# Editing a minibinder against a carboxymuconolactone decarboxylase-like protein

Our target was a carboxymuconolactone decarboxylase-like domain-containing protein.

Target sequence: MTARLDPFAAAPSLMKDWQRASLAINESMDPTLVGLVEIRASQINGCANCLNMHTVFARENGETEQRINLLCAWREAPCYTDRERAALGWAEVMTRLSEGHDRDAAYRGLEDHFTEEEQVKLTLILSVINGWNRIATGFGIWLEPAAVKATTTRAVS

Starting binder sequence: MLTVEYGDSRVEVYASPDRLTLIAFVRDADGDLVVRTAEAPNRPGQAELYAYQVIYRVRRARR

Predicted starting complex, target first:
């Protein structure tokens, strides 16, 4: 698969702003929760690039294969907390906007588990991953997340 | 070599001599190497996207 264009070359200033905003938004909530909704949104949108990246990142952060593999059927799986299930429910309706899903029901689930500030943060996180899903699928991006080797630095201690 | 900074993270991305692969080094605020990557495939214009992917990955792992 060959990329259709390079968005950083075509619009470098805007892509830099988008990346920096993406980082800030993603850092605003717990990385375990962020990882789940990133993976689920990427499944729904069929974004192979983002799905590959975020499953690698989730594993690096200690996510289990069971929780990753069952995200496509999270409603039937017992391995998520009620807070996680509320976020996944919101991810469904925020990603499938044109499909007429019951946003009121999903929002009531969100109210039960997230503060107003967290509701905004989660919605921004979902907006960011959906935006990256569009950029990656739209321009045919494949960016392999090569293996990492953490170095042990004694100077930090 | 491409350098990207975000917060207290500094990522340096190098292309191989044949320019077919990229490798990244992440340094902390003191300049100490904290992460390196294996070689990743290189494509024209991919280095900056790769730098930000590495930044995201490392900062997420620290939380």
């Amino acid at each position: 698969m060959t990329a259709r264009l390079d968005p950083f070359a075509a619009a470098p200033s805007l892509m830099k702003d988008w990346q920096r905003a993406s980082l800030a938004i993603n850092e605003s909530m717990d990385p375990t929760l962020v990882g789940l909704v990133e993976i689920r949104a990427s499944q729904i949108n069929g974004c192979a690039n983002c799905l590959n990246m975020h499953t690698v990142f989730a594993r690096e952060n200690g996510e289990t294969e069971q929780r990753i593999n069952l995200l496509c059927a999270w409603r039937e799986a017992p391995c998520y907390t009620d807070r996680e299930r509320a976020a996944l429910g919101w991810a469904e309706v925020m990603t499938r906007l044109s499909e007429g899903h019951d946003r009121d029901a999903a929002y009531r689930g969100l109210e039960d588990h997230f503060t107003e500030e967290e509701q905004v943060k989660l919605t921004l996180i979902l907006s960011v991953i959906n935006g990256w899903n569009r950029i990656a699928t739209g321009f045919g991006i494949w960016l392999e997340p090569a293996a990492v080797k953490a170095t042990t630095t004694r100077a930090v201690s | 070599m491409l350098t990207v900074e975000y917060g207290d993270s500094r990522v340096e991305v190098y292309a191989s001599p044949d320019r077919l692969t990229l490798i990244a080094f992440v340094r902390d605020a003191d300049g100490d190497l904290v992460v390196r990557t294996a070689e990743a495939p290189n494509r024209p214009g991919q280095a900056e996207l790769y730098a930000y992917q590495v930044i995201y990955r490392v900062r997420r792992a620290r939380r």

Every structure here was modelled, and every verdict on binding was a prediction from that model, not a measurement.

## The binder's helix and flanking strands

The first variant, Y50F/A61R, scored far below the starting design, which stayed on as the parent, our best design so far. On the binder's helix, Y50 had rested against target L143, whereas phenylalanine only grazed it. Position 61 just reached target N61 with either side chain. The binder's fourth strand also lost backbone hydrogen bonds to target A147 and K149, so the cost may have extended beyond the edited sites.

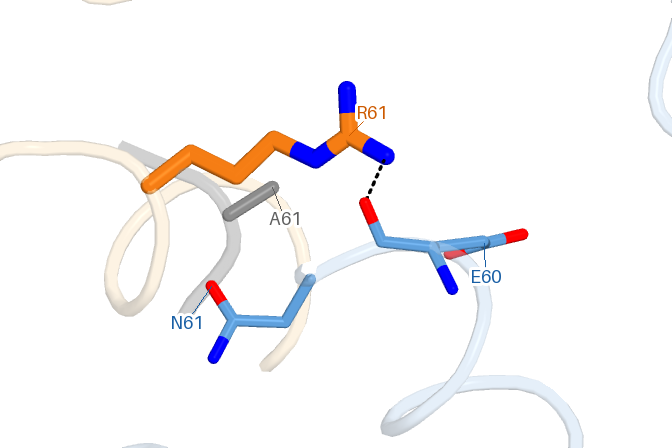
Binder edit A61R is shown near target E60 and N61, with the old side chain gray, the new one orange and target residues blue. These views use one predicted model apiece and draw its polar contacts as dashes; the description keeps to bonds found in a majority of the models.

T3I/D32E/V35I came out level with the parent in the prediction and was not kept. Binder position 3 had no lasting partner before or after, and isoleucine at 35 met target V148 as valine had. E32 added a salt bridge to target R154, with no visible net benefit.

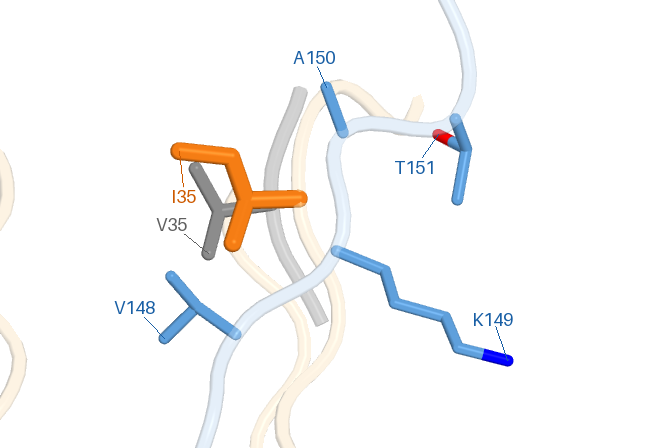
Binder edit V35I is shown beside target V148, K149, A150 and T151.

With P41H/Y56S, predicted affinity decreased sharply. In the parent, P41 lay against target E144, while Y56 fitted among target L23, N26, H54 and F57 and hydrogen-bonded to target E38. The variant could not be placed reliably on the target. Serine is too short to fill a tyrosine's space, a plausible cause, although P41H may have contributed.

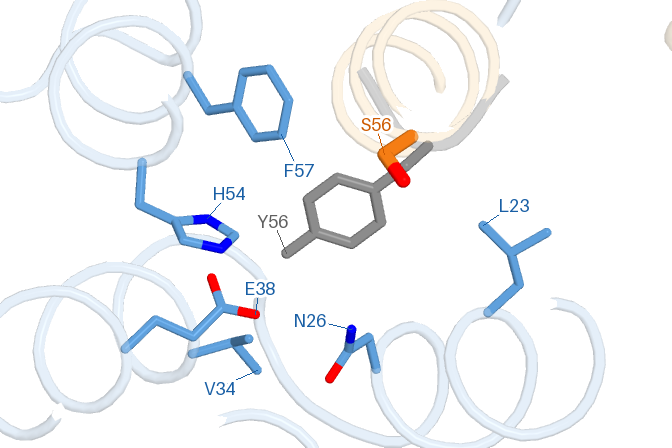
Binder edit Y56S is shown among target L23, N26, E38, H54 and F57.

Y6F/V34R scored above the parent and replaced it. Without its hydroxyl, binder position 6 lost a hydrogen bond to the backbone of target A24, but the ring stayed against target L23. Position 34 gave up its backbone bonds to target T151. Meanwhile the strand pairing shifted, with binder T37 and E39 taking over target K149 and A147 from binder R36 and A38. That new register may explain more than either side chain's own contacts.

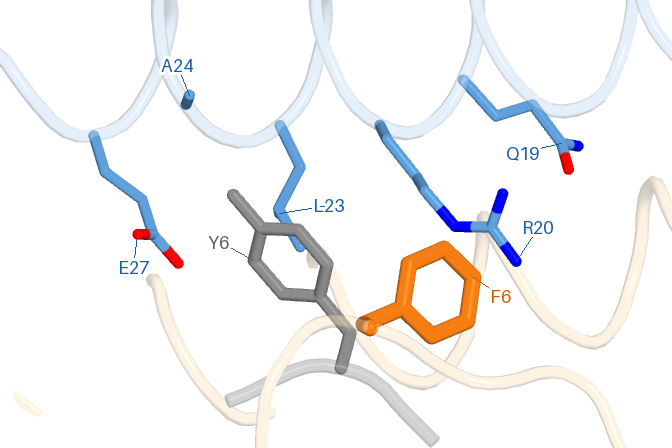
Binder edit Y6F is shown beside target R20, L23 and A24.

P17D/L33E left predicted affinity essentially unchanged, so the parent stayed. Binder loop position 17 had no steady target partner either way. L33 had only skimmed target T153, R154 and A155, and glutamate likewise just brushed R154, without forming a salt bridge.

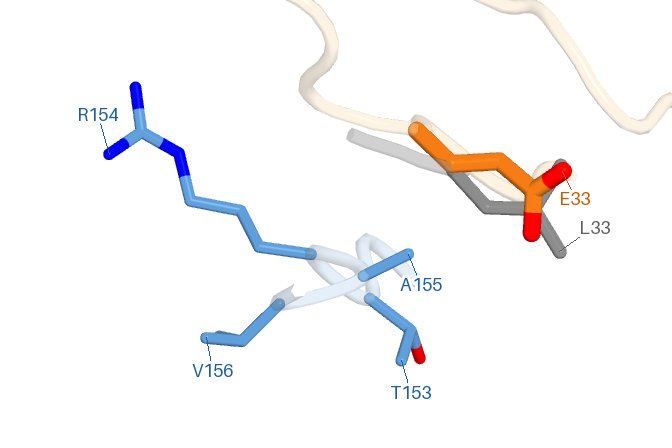
Binder edit L33E is shown near target T153, R154, A155 and V156.

With G7R/L49W, the modelled interface improved, and both edits were carried forward. Binder L49 already sat against target F8, W132, I141 and L143, and the broader tryptophan reached target P7 and I135 as well. Arginine gave the previously unengaged binder position 7 a salt bridge to target E27. Fuller hydrophobic coverage and the charge pair could each have helped.

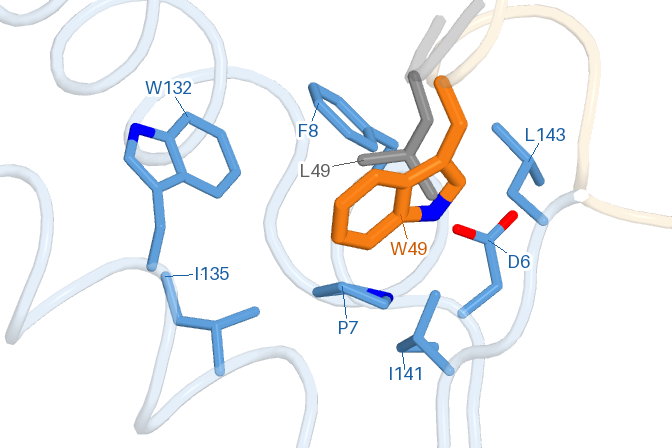
Binder edit L49W is shown among target P7, F8, W132, I135, I141 and L143.

## Along the helix face

R57D/R59K/R60Y was expected to hurt badly, and was dropped. The parent's R57, R59 and R60 formed salt bridges with target E60, E27 and E38, respectively. The variant yielded no trustworthy complex, so we can only infer the problem. Lysine preserved a positive charge, but aspartate reversed one and tyrosine removed another, all facing an acidic surface.

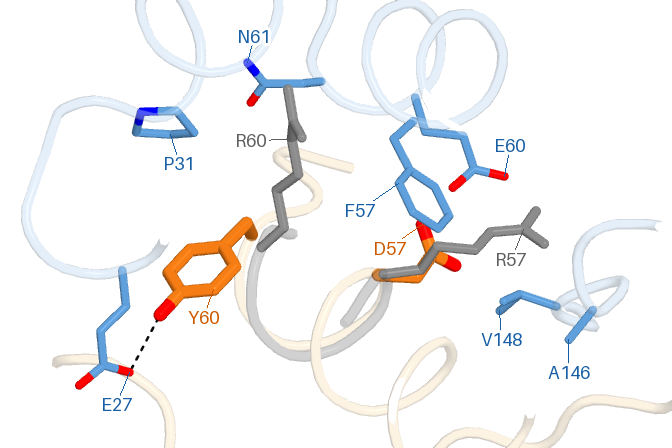
Binder edits R57D/R60Y are shown near target E27, P31, F57 and E60.

Q53G/R60G came out far behind the parent in the prediction. Binder Q53 had touched target F57 and P145 and bonded to the backbone of target A146, and glycine kept none of this. The bridge from binder R60 to target E38 vanished too. Glycine also tends to destabilize helices, which may have added to the cost.

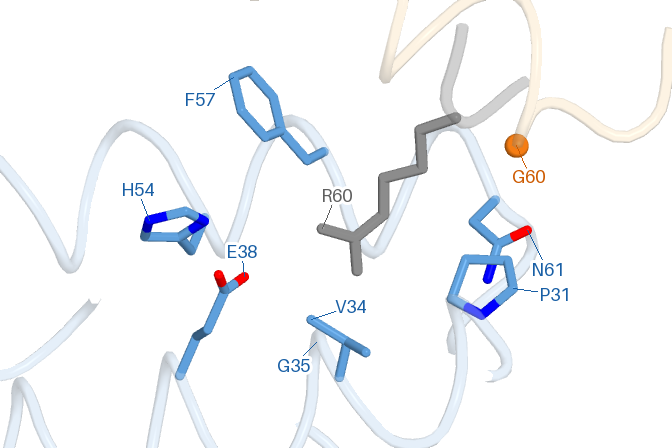
Binder edit R60G is shown near target P31, E38, F57 and N61.

Predicted affinity decreased with I55Y/A61S, and the parent was retained. Tyrosine at binder position 55 met target L23, as isoleucine had, and position 61 remained marginal. Elsewhere, binder F6 lost touch with target R20 and A24, and binder Q53 with target F57. The bulkier ring perhaps disturbed its neighbours, though other contacts were gained.

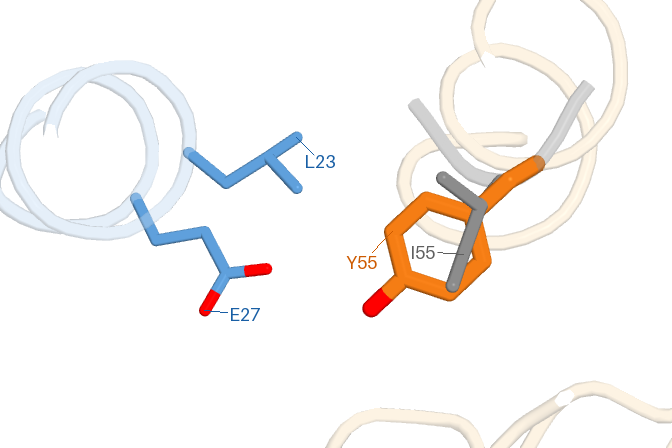
Binder edit I55Y is shown beside target L23 and E27.

R36L/Y56T/R57P scored far below the parent. Of binder Y56's partners, threonine kept only target F57. Proline at 57 lost the salt bridge to target E60 and the bond to the backbone of target A146, and it may have strained the helix. At 36, leucine traded a hydrogen bond to target K149 for contact with target T151. Any of these could have contributed.

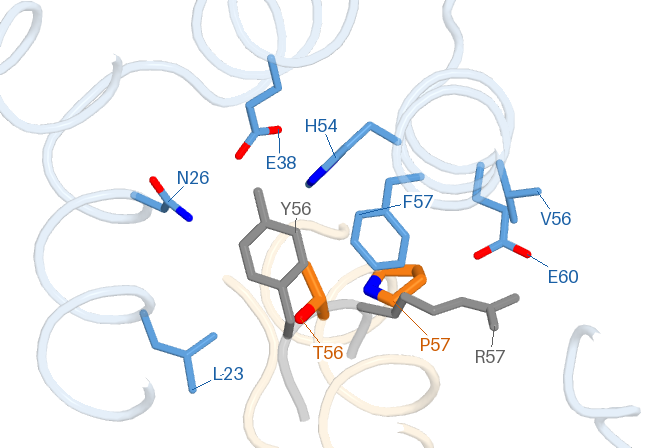
Binder edits Y56T/R57P are shown among target L23, N26, E38, F57 and E60.

Under F6G/R36N/Y52W, the modelled interface deteriorated greatly. Glycine removed the binder ring that had covered target R20, L23 and A24, and the shorter N36 no longer bonded to the backbone of target K149. Binder W52 kept target Q19 and L23 and added F8 and R20, but lost tyrosine's hydrogen bond to target W132. Amid those other losses, we cannot judge the tryptophan alone.

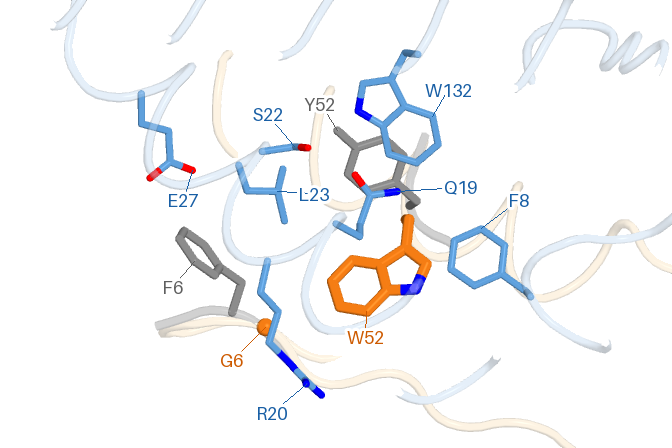
Binder edits F6G/Y52W are shown with target F8, Q19, R20, L23 and W132.

T37D/Q46N/Y56Q fell far behind the parent in the prediction. Binder T37 had paired with the backbone of target K149, Q46 had bonded to the backbone of target W142, and Y56 had spanned target L23 and F57. No dependable bound arrangement emerged. Glutamine can hydrogen-bond but lacks tyrosine's flat ring, which again pointed to position 56 without isolating it.

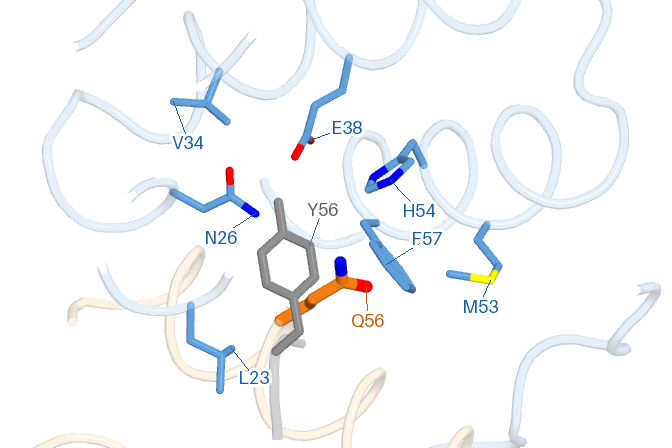
Binder edit Y56Q is laid onto the parent's pose, among target L23, N26, E38, H54 and F57.

## The strand pairing and the patch around target F8

D32A/R34V brought a large decrease in predicted affinity. Binder D32 had formed a salt bridge with target R154, while R34 leaned on target T152, and neither replacement held a steady contact. Removing R34's positive charge from beside target R154 might have eased repulsion, but the lost contacts apparently mattered more.

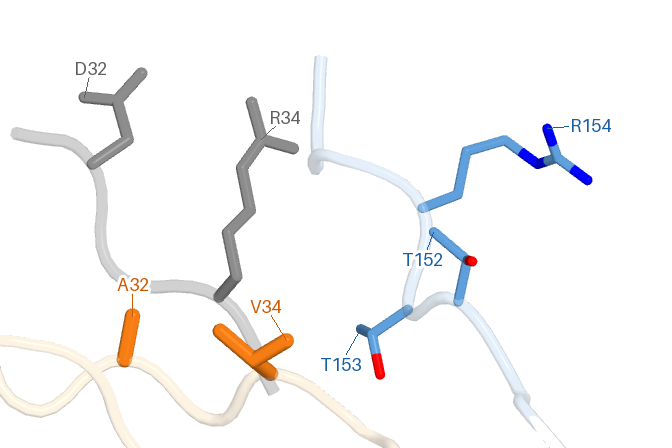
Binder edits D32A/R34V are shown beside target T152, T153 and R154.

E39F/W49Y was expected to hurt severely, and the parent stayed. Binder E39 had paired with the backbone of target A147 and made a salt bridge to target K149, and phenylalanine did neither. Tyrosine at 49 kept target F8 and L143 and picked up Q19, but lost P7, W132, I135 and I141. Both the strand pairing and the hydrophobic patch seemed to suffer.

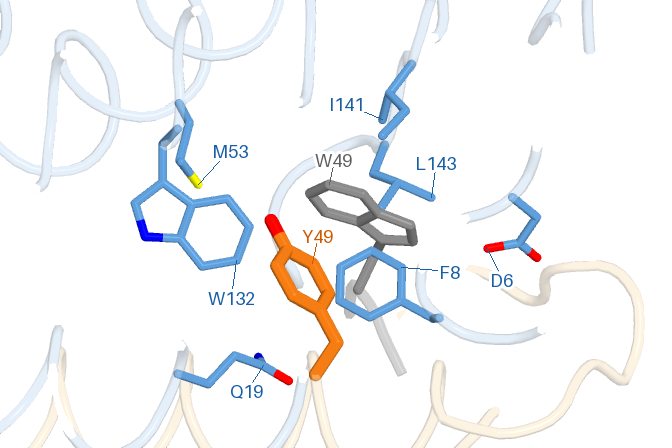
Binder edit W49Y is shown among target F8, Q19, W132, I141 and L143.

V26T/P44G/Q46G came out ahead in the prediction and became the parent. Binder position 26 had no steady target contact, and both glycines only brushed the target, with Q46's bond to target W142 gone. However, binder W49 gained contact with target M1 and a hydrogen bond to target D6, while losing target I135. A more flexible loop perhaps let the tryptophan settle differently.

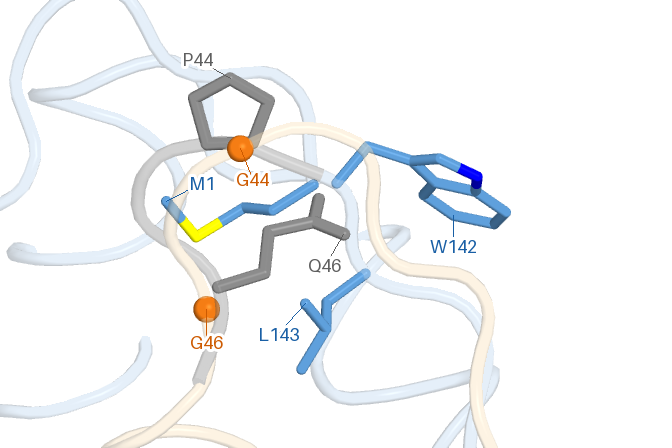
Binder edits P44G/Q46G are shown near target M1, W142 and L143.

R36F/W49L scored about even with the parent and was set aside. Leucine at binder position 49 retained only target F8 and W132. Phenylalanine at 36 exchanged arginine's hydrogen bonds for nonpolar contact with target V148 and A150. Either that offset the smaller leucine, or tryptophan mattered less than its reach suggested.

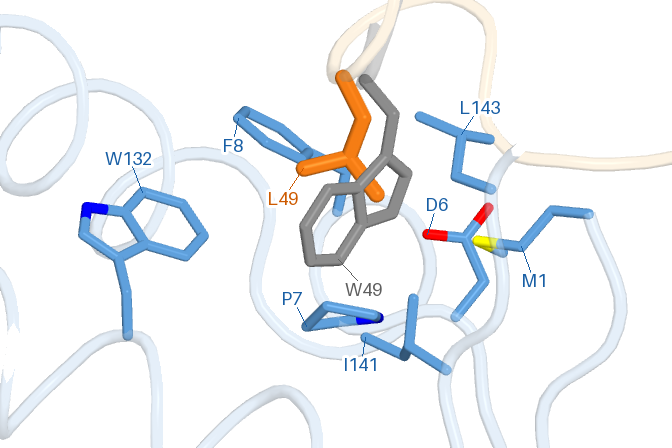
Binder edit W49L is shown among target M1, D6, F8, W132 and L143.

Predicted affinity increased with F6Y/V11A/R34V, making it the new parent. Binder Y6 regained its hydrogen bond to the backbone of target A24, position 11 stayed out of contact, and V34 touched the target only lightly. Nearby, binder R36 gained a salt bridge to target E60, and T37 a backbone bond to target A150. Notice that this undid Y6F/V34R, itself an earlier gain. The value of those residues may have depended on their surroundings, or V11A may have acted through the binder's fold.

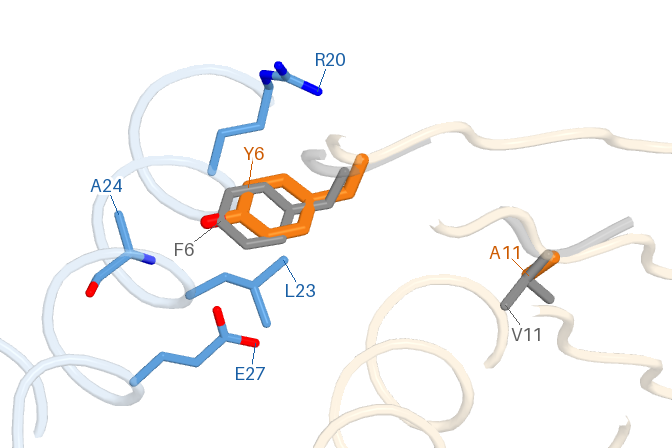
Binder edits F6Y/V11A are shown with target R20, L23, A24 and E27.

With R36I/T37Y/E39L, the modelled interface deteriorated drastically. In the parent, R36 bridged to target E60, while T37 and E39 paired with the target's backbone at A147, K149 and A150. The variant had no credible placement. Although backbone bonds need no particular side chain, these more hydrophobic replacements may have upset the strand's alignment, besides removing its charges.

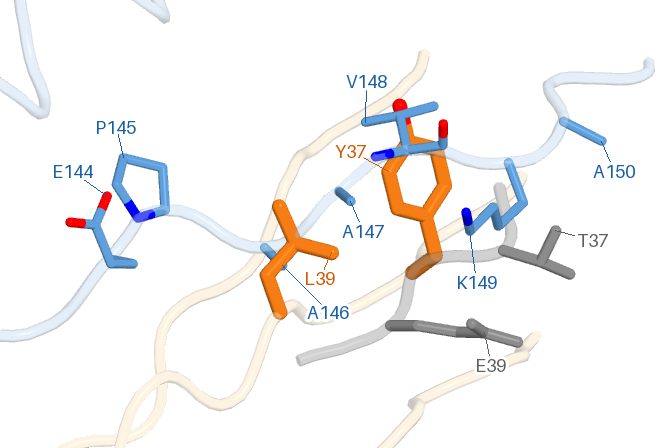
Binder edits T37Y/E39L are laid onto the parent's pose, beside target A147, V148, K149 and A150.

D32T/G46M/Y50F scored far below the parent and was discarded. Threonine at binder position 32 made only glancing contact with target R154, where aspartate had sat closely. M46 pressed against target D6 and L143, possibly crowding binder W49, which lost target M1. F50 kept target L143 and A146 but had no hydroxyl to bond to the backbone of target E144.

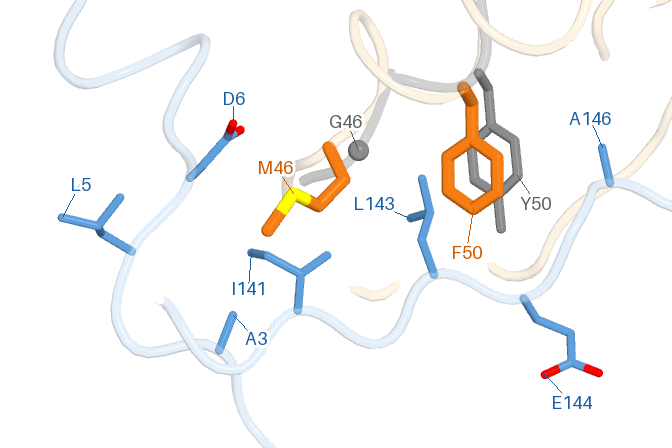
Binder edits G46M/Y50F are shown near target D6, L143, E144 and A146.

## The whole interface

The best design overall came from the F6Y/V11A/R34V variant. It scored far above the start, with a confidently predicted interface, and its net edits were G7R/V11A/V26T/P44G/Q46G/L49W.

Final binder sequence: MLTVEYRDSRAEVYASPDRLTLIAFTRDADGDLVVRTAEAPNRGGGAEWYAYQVIYRVRRARR

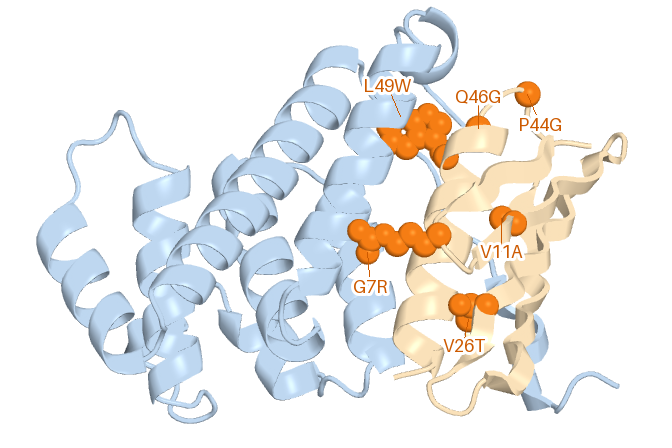
The final complex is shown with the target pale blue, the binder pale orange and side chains that differ from the start as orange spheres.

So what did this target want? Edits always came in groups, so lessons about single positions remained inferences. The predictions favored a binder helix with aromatic side chains on nonpolar surfaces: Y52 and Y56 around target L23, joined by an aromatic residue at strand position 6, and Y50 on target L143. Binder position 49 suited a large hydrophobic residue against target F8 and W132, with tryptophan reaching furthest and leucine tolerated alongside F36. Glycines at 44 and 46 suited the preceding loop.

The predictions also favored binder Q53 as a hydrogen-bond donor, and arginines at 57, 59 and 60 facing the target's acidic surface. They favored a fourth strand paired along target A147 to R154, with acidic side chains at binder positions 32 and 39.

The edits to avoid were those that recurred in large predicted losses: shrinking binder Y56, replacing R57 or R60, removing Y50's hydroxyl, neutralizing position 32 or 39, and putting glycine or proline into the helix.